# Remodelling a nanobody against a Micromonospora DUF4232 protein

The target was a DUF4232 domain-containing protein from Micromonospora.

Target sequence: MRIILQNRGDQACWLQGYPGVDGLDRAGRTLAHAKRTPHGYLGGIRGDEPARVLLAPGELASALVEALAFRAGDGGACEPYASLLVTAPDETRSVRLRWSTDGCSALEVHPVVAGTTGRSG

Starting nanobody, numbered sequentially rather than by an antibody scheme: QVQLVESGGGSVQAGGSLRLSCAASGNTYGLYTYGWFRQAPGKEREGVAALNTALGKKYYADSVKGRFTVSLDNAKNTVYLQMNSLKPEDTALYYCAAADAVLLPGLLLEEVYDYWGQGTQVTVSA

A model of the two together, with the target as the first chain:
């Protein structure tokens, strides 16, 4: 899932680091806390250190969440995550997002980057 | 890859109604955001309505709120725009758009949409 964040304020702001991400079942119970990884198969940053992202009013940043569609180790089937609980960097409020995925294991989140792609190059 | 095809455009008198359809095909798994945009002659394209399936939210431009309704038929992968009480100023080329991203919060921003239809013309005469 690609998550897009907007500066809705009237002043420039900085974002740095990772969104908080939990994978939930259909009952809203936490199945996993996403591992914070600089990059993965679908995106992230080139280096290991998240850079600051400057957002003018109305500008956008993004982050990627990845998961495997099989159990790590034996490759067996597993129950997919039904939703994500997401907290933006430096915020305390969380938002629950329905997730249409086959992903069920190895939940990862990558750093916030400028723009909408979840990739910094 | 995703293809979007609009239909249902045409000419109608002021006060009338039209229903636009947008059929999504291809890899539609993981589309979270659908939007309707319009561009009148000599104007910039503007957001009209959006549906965010990850949040379960609908969003409307002030100029159409109460007159237009966006909806999704998941079984058909088809987004609808029901347009009631049409006015001459609603005359425009209407575009369907979709994204495999979730905007927090959901807004009518062109730059978050990855896939665009070719548009369908709506003409409202006085």
């Amino acid at each position: 899932m690609r998550i897009i964040l907007q500066n809705r304020g009237d002043q420039a702001c900085w974002l740095q680091g990772y969104p908080g991400v939990d994978g939930l079942d259909r009952a809203g119970r936490t199945l996993a806390h996403a591992k914070r990884t600089p990059h993965g198969y679908l995106g992230g940053i080139r280096g290991d250190e998240p850079a600051r992202v400057l957002l003018a009013p109305g500008e956008l940043a993004s982050a990627l969440v990845e998961a495997l569609a099989f159990r790590a180790g034996d490759g067996g089937a597993c129950e997919p995550y039904a939703s994500l609980l997401v907290t933006a960097p430096d915020e305390t409020r969380s938002v629950r997002l329905r997730w249409s995925t086959d992903g069920c294991s190895a939940l990862e989140v990558h750093p916030v980057v400028a723009g909408t792609t979840g990739r910094s190059g | 890859q995703v293809q979007l095809v609009e239909s249902g455009g045409g000419s109608v008198q002021a006060g009338g109604s039209l229903r636009l359809s947008c059929a999504a095909s291809g890899n539609t798994y993981g589309l979270y955001t659908y939007g309707w945009f319009r561009q009148a002659p000599g104007k910039e394209r503007e957001g009209v309505a959006a549906l965010n399936t990850a949040l379960g939210k609908k969003y409307y431009a002030d100029s159409v709120k109460g007159r237009f309704t966006v909806s999704l038929d998941n079984a058909k992968n088809t987004v609808y725009l029901q347009m009631n009480s049409l006015k001459p100023e609603d005359t425009a080329l209407y575009y369907c758009a979709a994204a495999d991203a979730v905007l927090l919060p959901g807004l009518l921003l062109e730059e978050v949409y990855d896939y665009w239809g070719q548009g369908t013309q709506v003409t409202v005469s006085a």

All structures and outcomes described here were computed, not measured.

## Round 1: G30R/L103Y/D114G

In the nanobody, Gly30 of CDR1 grazed target Ser100, while in CDR3 Leu103 rested on target Ile4 and Asp114 formed a salt bridge with target Arg2. Replacing them gave a far poorer predicted binder, and the starting design was retained. The variant could not be placed reliably, so lost charge pairing and crowding by tyrosine were only possible explanations.

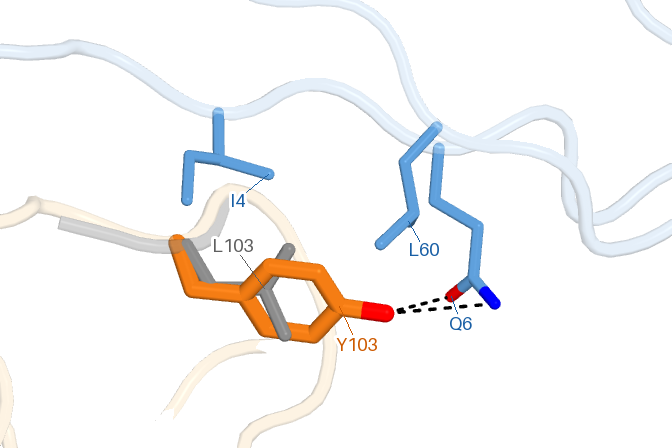
L103Y beside target Ile4, Gln6 and Leu60, with the old side chain gray, the new one orange and target residues blue. Each close-up shows one of several predicted models, with close polar atoms joined by dashes; the discussion ignores those that don't recur across predictions.

## Round 2: G30S/Y32F/L109S

Gly30 lay near target Ser100, and Leu109 in CDR3 covered target Leu60. Tyr32 in CDR1 contacted target Met1 and Trp99, hydrogen bonding to Trp99 and the Ser100 backbone. The variant was a poorer predicted binder and was dropped. No dependable complex emerged, but removing the tyrosine hydroxyl and the leucine's nonpolar surface may have cost hydrogen bonding and packing.

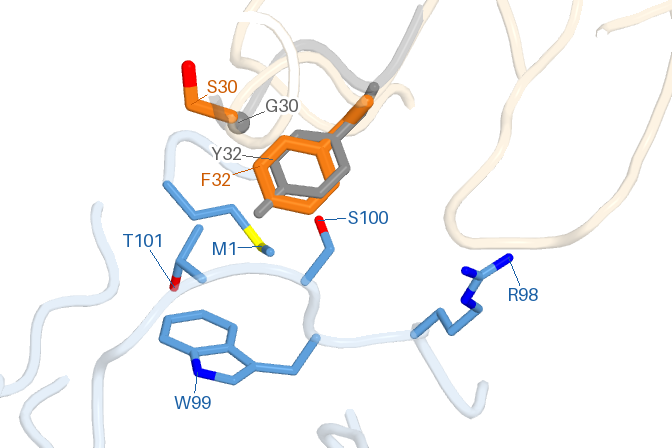
Y32F/G30S near target Met1, Trp99 and Ser100.

## Round 3: A54L/L103A/P105G

Ala54 in CDR2 touched target Leu97 and shared a backbone hydrogen bond with target Arg98. Leu103 and Pro105 lay against target Ile4 and Arg8, respectively. This combination was a better predicted binder and became the best design so far.

Leu54 leaned on target Arg98 without the backbone bond, Ala103 and Gly105 made only light contact, and Tyr32 lost its bond to target Ser100. However, the backbones of binder Gly106 and Glu111 gained hydrogen bonds to target Gln6 and Thr116. Less bulk and more flexibility may have let CDR3 settle, although no replacement was tested alone.

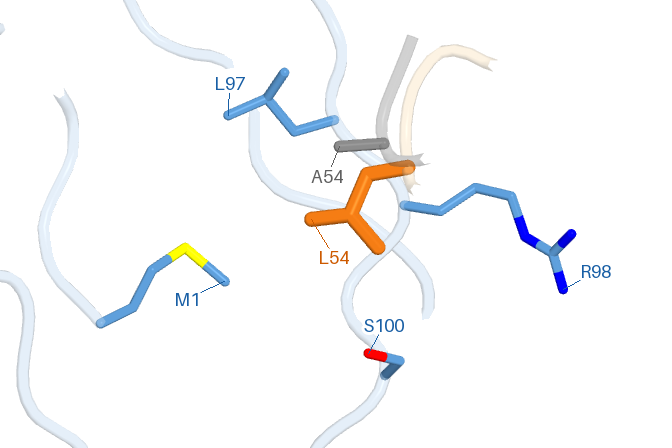
A54L beside target Leu97 and Arg98.

## Round 4: Y32W/L104I/D114S

Tyr32 now rested on target Met1, and Asp114 paired with target Arg2. Leu104 in CDR3 nestled among target Ile3, Leu5 and Leu97, its backbone bonded to target Ile4 and Arg8. The result was a comparable predicted binder, leaving the best design so far unchanged.

Trp32 added contacts with target Ser100 and Thr101, Ile104 kept similar hydrophobic packing, and Leu54 gained a backbone bond to target Arg98. Ser114 lost the salt bridge, so gains and losses may have cancelled.

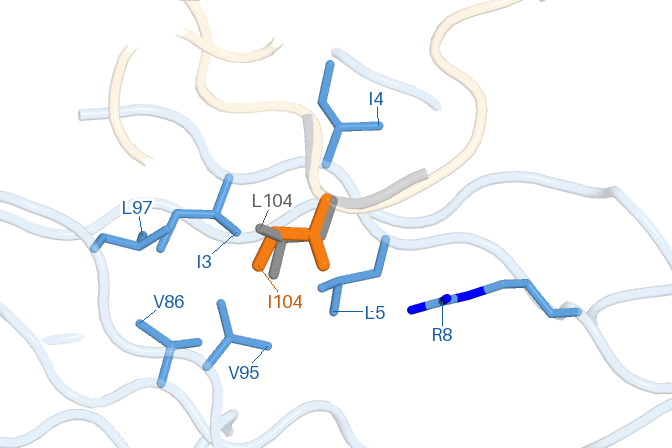
L104I among target Ile3, Leu5, Val95 and Leu97.

## Round 5: Y29F/Y32E/L104I

In CDR1, Tyr29 contacted target Thr101 and Tyr32 target Met1, while Leu104 occupied the hydrophobic patch around target Ile3. A poorer predicted binder resulted and was set aside. Phe29 only brushed target Ser100, and Glu32 hydrogen bonded to that serine but left target Met1. Ile104 kept its backbone bonds but lost target Leu97. Reduced nonpolar packing was a plausible cause.

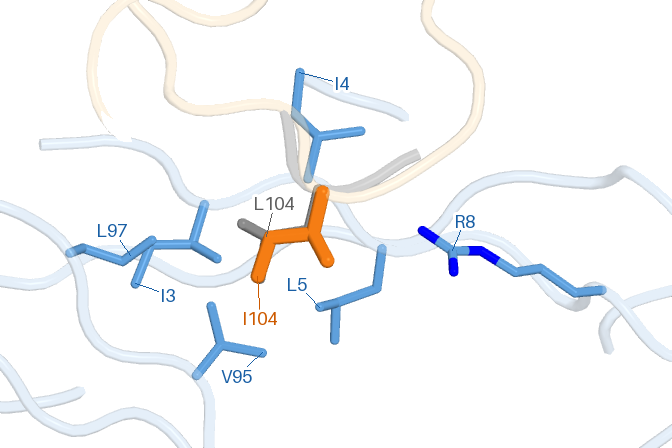
L104I with target Ile3, Ile4, Leu5 and Arg8.

## Round 6: Y29M/K58T/D100E

Tyr29 lay against target Thr101, Lys58 in CDR2 had no persistent partner, and Asp100 in CDR3 formed a salt bridge with target Arg2. The replacements produced a better predicted binder, and all were carried forward. Neither Met29 nor Thr58 engaged the target consistently, and Glu100 merely grazed target Arg2. The contacts did not explain the improvement.

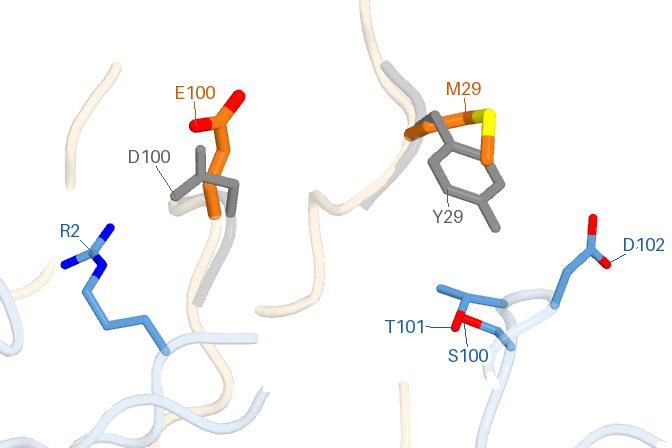
Y29M/D100E with target Arg2, Ser100 and Thr101.

## Round 7: E100Y/L104T/G105S

Glu100 skimmed target Arg2, Leu104 packed against target Ile3, Leu5 and Val95, and Gly105 lightly touched target Ile4, Gln6 and Leu60. The variant, a far poorer predicted binder, was discarded. Its position on the target was uncertain, but a small, polar threonine would probably suit the hydrophobic patch less well than leucine.

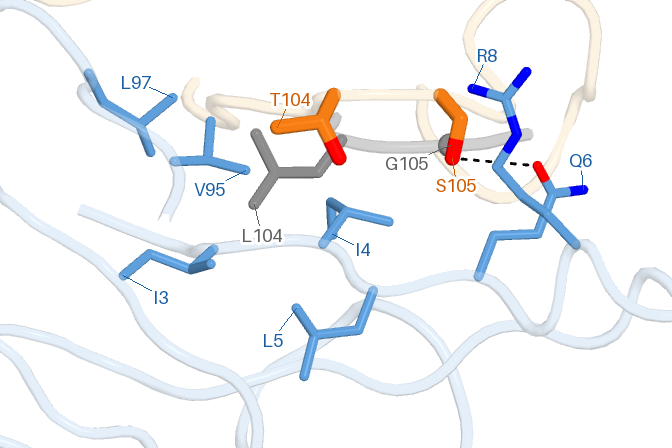
L104T/G105S near target Ile3, Leu5, Gln6 and Val95.

## Round 8: A101V/L109Y

Ala101 in CDR3 sat against target Arg2 and Ile4, and Leu109 against target Leu60. Enlarging both made a much poorer predicted binder, and neither change was kept. There was no trustworthy complex to inspect. Branched valine may have disturbed the neighbouring backbone pairing of binder Val102 with target Arg2 and Ile4, or tyrosine may have fitted badly.

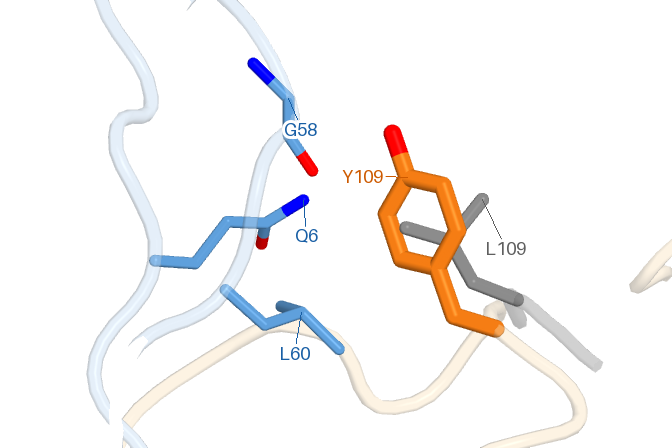
L109Y beside target Gln6, Gly58 and Leu60.

## Round 9: L54Q/L108F

Leu54 rested on target Arg98, whereas Leu108 in CDR3 had no lasting target contact. This pair yielded a better predicted binder, which became the best design so far.

Gln54 kept the packing, restored the backbone pairing with target Arg98, and added hydrogen bonds to that residue's backbone and to target Ser100. Phe108 found no steady partner, and Glu111 lost its bond to target Thr116. Glutamine's amide, both a donor and an acceptor, plausibly suited this polar strand end, although an indirect contribution from Phe108 could not be excluded.

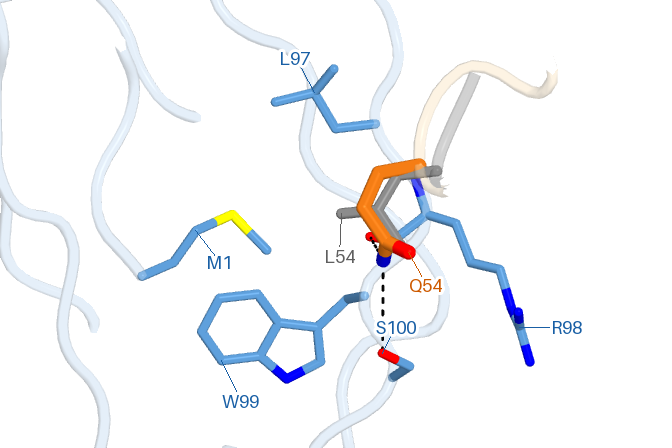
L54Q beside target Leu97, Arg98 and Ser100.

## Round 10: Y32W/E100D/L109F

Tyr32 contacted target Met1, Glu100 brushed target Arg2, and Leu109 covered target Leu60. The new design was a poorer predicted binder and was not retained. Yet Trp32 added contacts with target Ser100 and Thr101, Asp100 recovered its salt bridge, Phe109 reached target Gly58, and Glu111 bonded again to target Thr116. These added contacts left the decline unexplained.

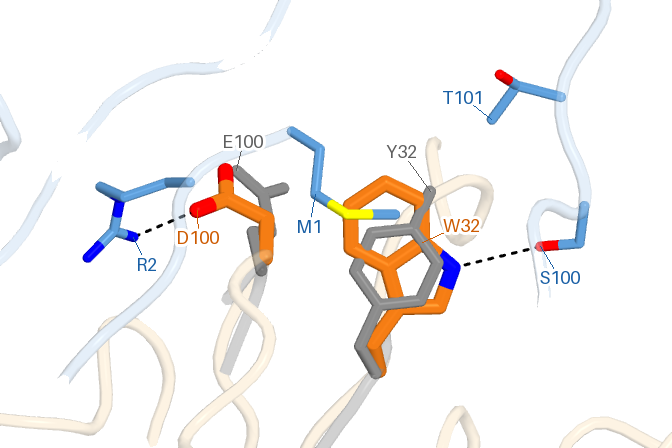
Y32W/E100D with target Met1, Arg2, Ser100 and Thr101.

## Round 11: G105H/V112I

Gly105 lay loosely against target Ile4, Gln6, Arg8 and Leu60, and Val112, also in CDR3, grazed target Ile4, Leu60 and Thr116. The larger side chains gave a poorer predicted binder and were dropped. His105 packed against target Arg8 and Ile112 against target Ile4, but the Leu104 backbone lost its bond to target Arg8. The new packing may not have repaid that loss.

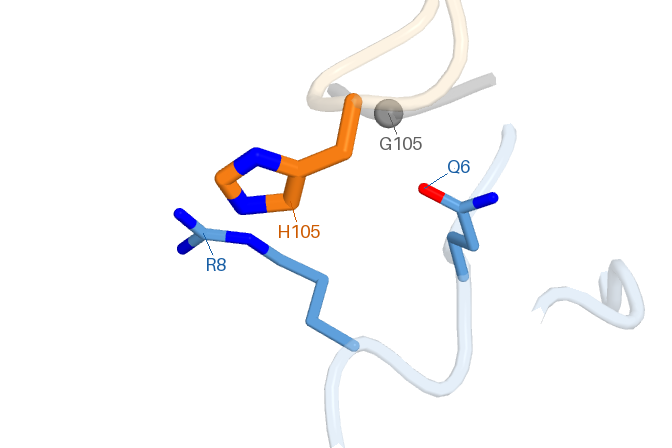
G105H beside target Gln6 and Arg8.

## Round 12: Q54D/L104Y/L109H

Gln54 bonded to target Arg98 and Ser100, Leu104 contacted target Ile3, Leu5 and Val95, and Leu109 touched target Leu60. The variant proved a poorer predicted binder, so the best design so far stood.

Asp54 formed a salt bridge with target Arg98 but lost the backbone pairing. His109 bonded to target Gln6 and Gly58, and Tyr32 to target Arg98 and Ser100. Meanwhile, Tyr104 lacked the contact with target Val95, and binder Leu55 left target Leu97. The polar gains perhaps failed to offset the lost hydrophobic packing.

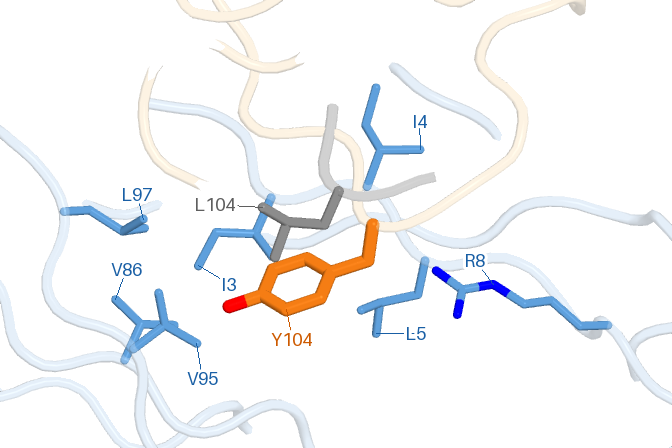
L104Y among target Ile3, Leu5, Val95 and Leu97.

## Round 13: Q54I/L55I/E100Y

In CDR2, Gln54 bonded to target Arg98 and Ser100 while Leu55 rested on target Leu97. Glu100 skimmed target Arg2. The outcome was a far poorer predicted binder, which was rejected.

Ile54 contacted target Leu97 and Arg98 without hydrogen bonds, Ile55 and Tyr100 made only glancing contacts, and Leu104 lost target Val95. Although Glu111 regained its bond to target Thr116, adjacent β-branched residues may have spoiled the fit of CDR2.

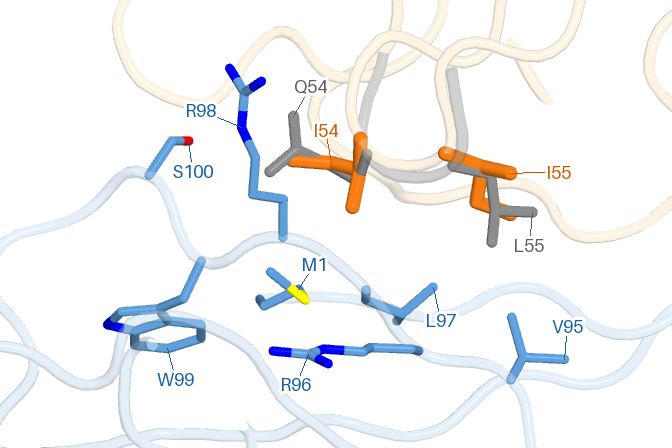
Q54I/L55I along target Val95, Arg96, Leu97 and Arg98.

## Round 14: L55F/L104Y/G105T

Leu55 touched target Leu97, Leu104 filled the patch around target Ile3, and Gly105 lay near target Gln6 and Arg8. Together the replacements made a much poorer predicted binder and were abandoned. No reliable arrangement was modelled, so crowding by the larger side chains remained a conjecture.

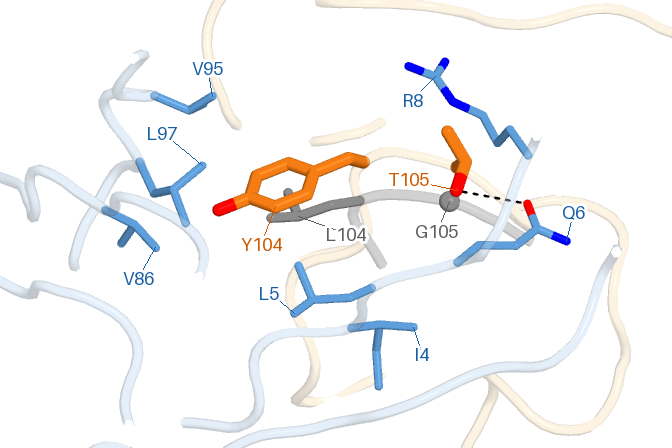
L104Y/G105T near target Leu5, Gln6, Arg8 and Val95.

## Round 15: Y32F/L104Y/D114S

Tyr32 lay on target Met1, Leu104 on target Ile3, Leu5 and Val95, and Asp114 paired with target Arg2. This variant was a far poorer predicted binder and was not kept. Its contacts could not be assigned with confidence. Because D114S had been tolerated in round 4, suspicion fell more on Tyr104 or Phe32, though neither was isolated.

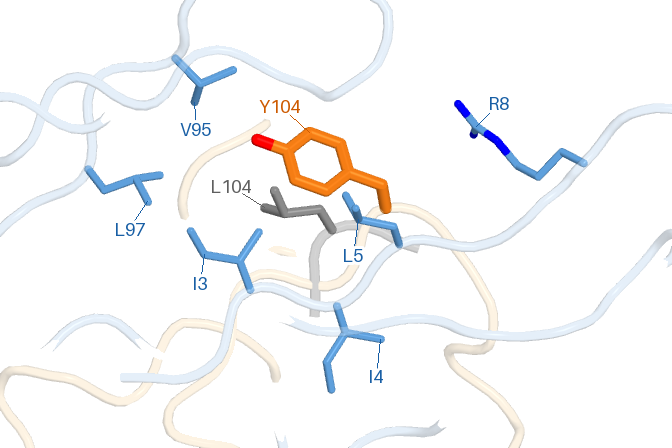
L104Y with target Ile3, Ile4, Leu5 and Val95.

## The resulting design: Y29M/A54Q/K58T/D100E/L103A/P105G/L108F

The best design overall came from round 9 and included the replacements from rounds 3 and 6. It was a far better predicted binder than the start, with a confidently modelled interface.

Final sequence: QVQLVESGGGSVQAGGSLRLSCAASGNTMGLYTYGWFRQAPGKEREGVAALNTQLGKTYYADSVKGRFTVSLDNAKNTVYLQMNSLKPEDTALYYCAAAEAVALGGLFLEEVYDYWGQGTQVTVSA

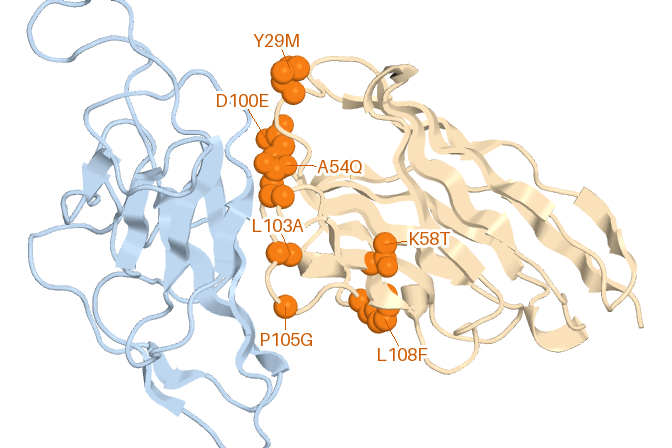
The whole final complex, with the target pale blue, the binder pale orange and side chains that differ from the start as orange spheres.

## What this target wants from a binder

The predictions favored backbone hydrogen bonding along the target's first strand: binder Val102 with target Arg2 and Ile4, Leu104 with target Ile4, and Gly106 with target Gln6. Aliphatic side chains supplied much of the packing, with Val102 on target Met1 and Leu97, Leu104 on target Ile3, Leu5 and Val95, Leu55 on target Leu97, and Leu109 on target Leu60. Around them, the favored design placed Tyr32 on target Met1, a neutral amide at position 54 against target Arg98 and Ser100, and acidic Asp114 beside target Arg2. Binder positions 101, 103 and 105 were small.

The predictions disfavored combinations that put threonine or tyrosine at binder position 104, put tyrosine at 100, enlarged Gly105, or replaced Leu55 or Leu109. Since replacements always came in groups, these preferences remained inferences. Extra salt bridges and hydrogen bonds did not by themselves ensure a better predicted binder.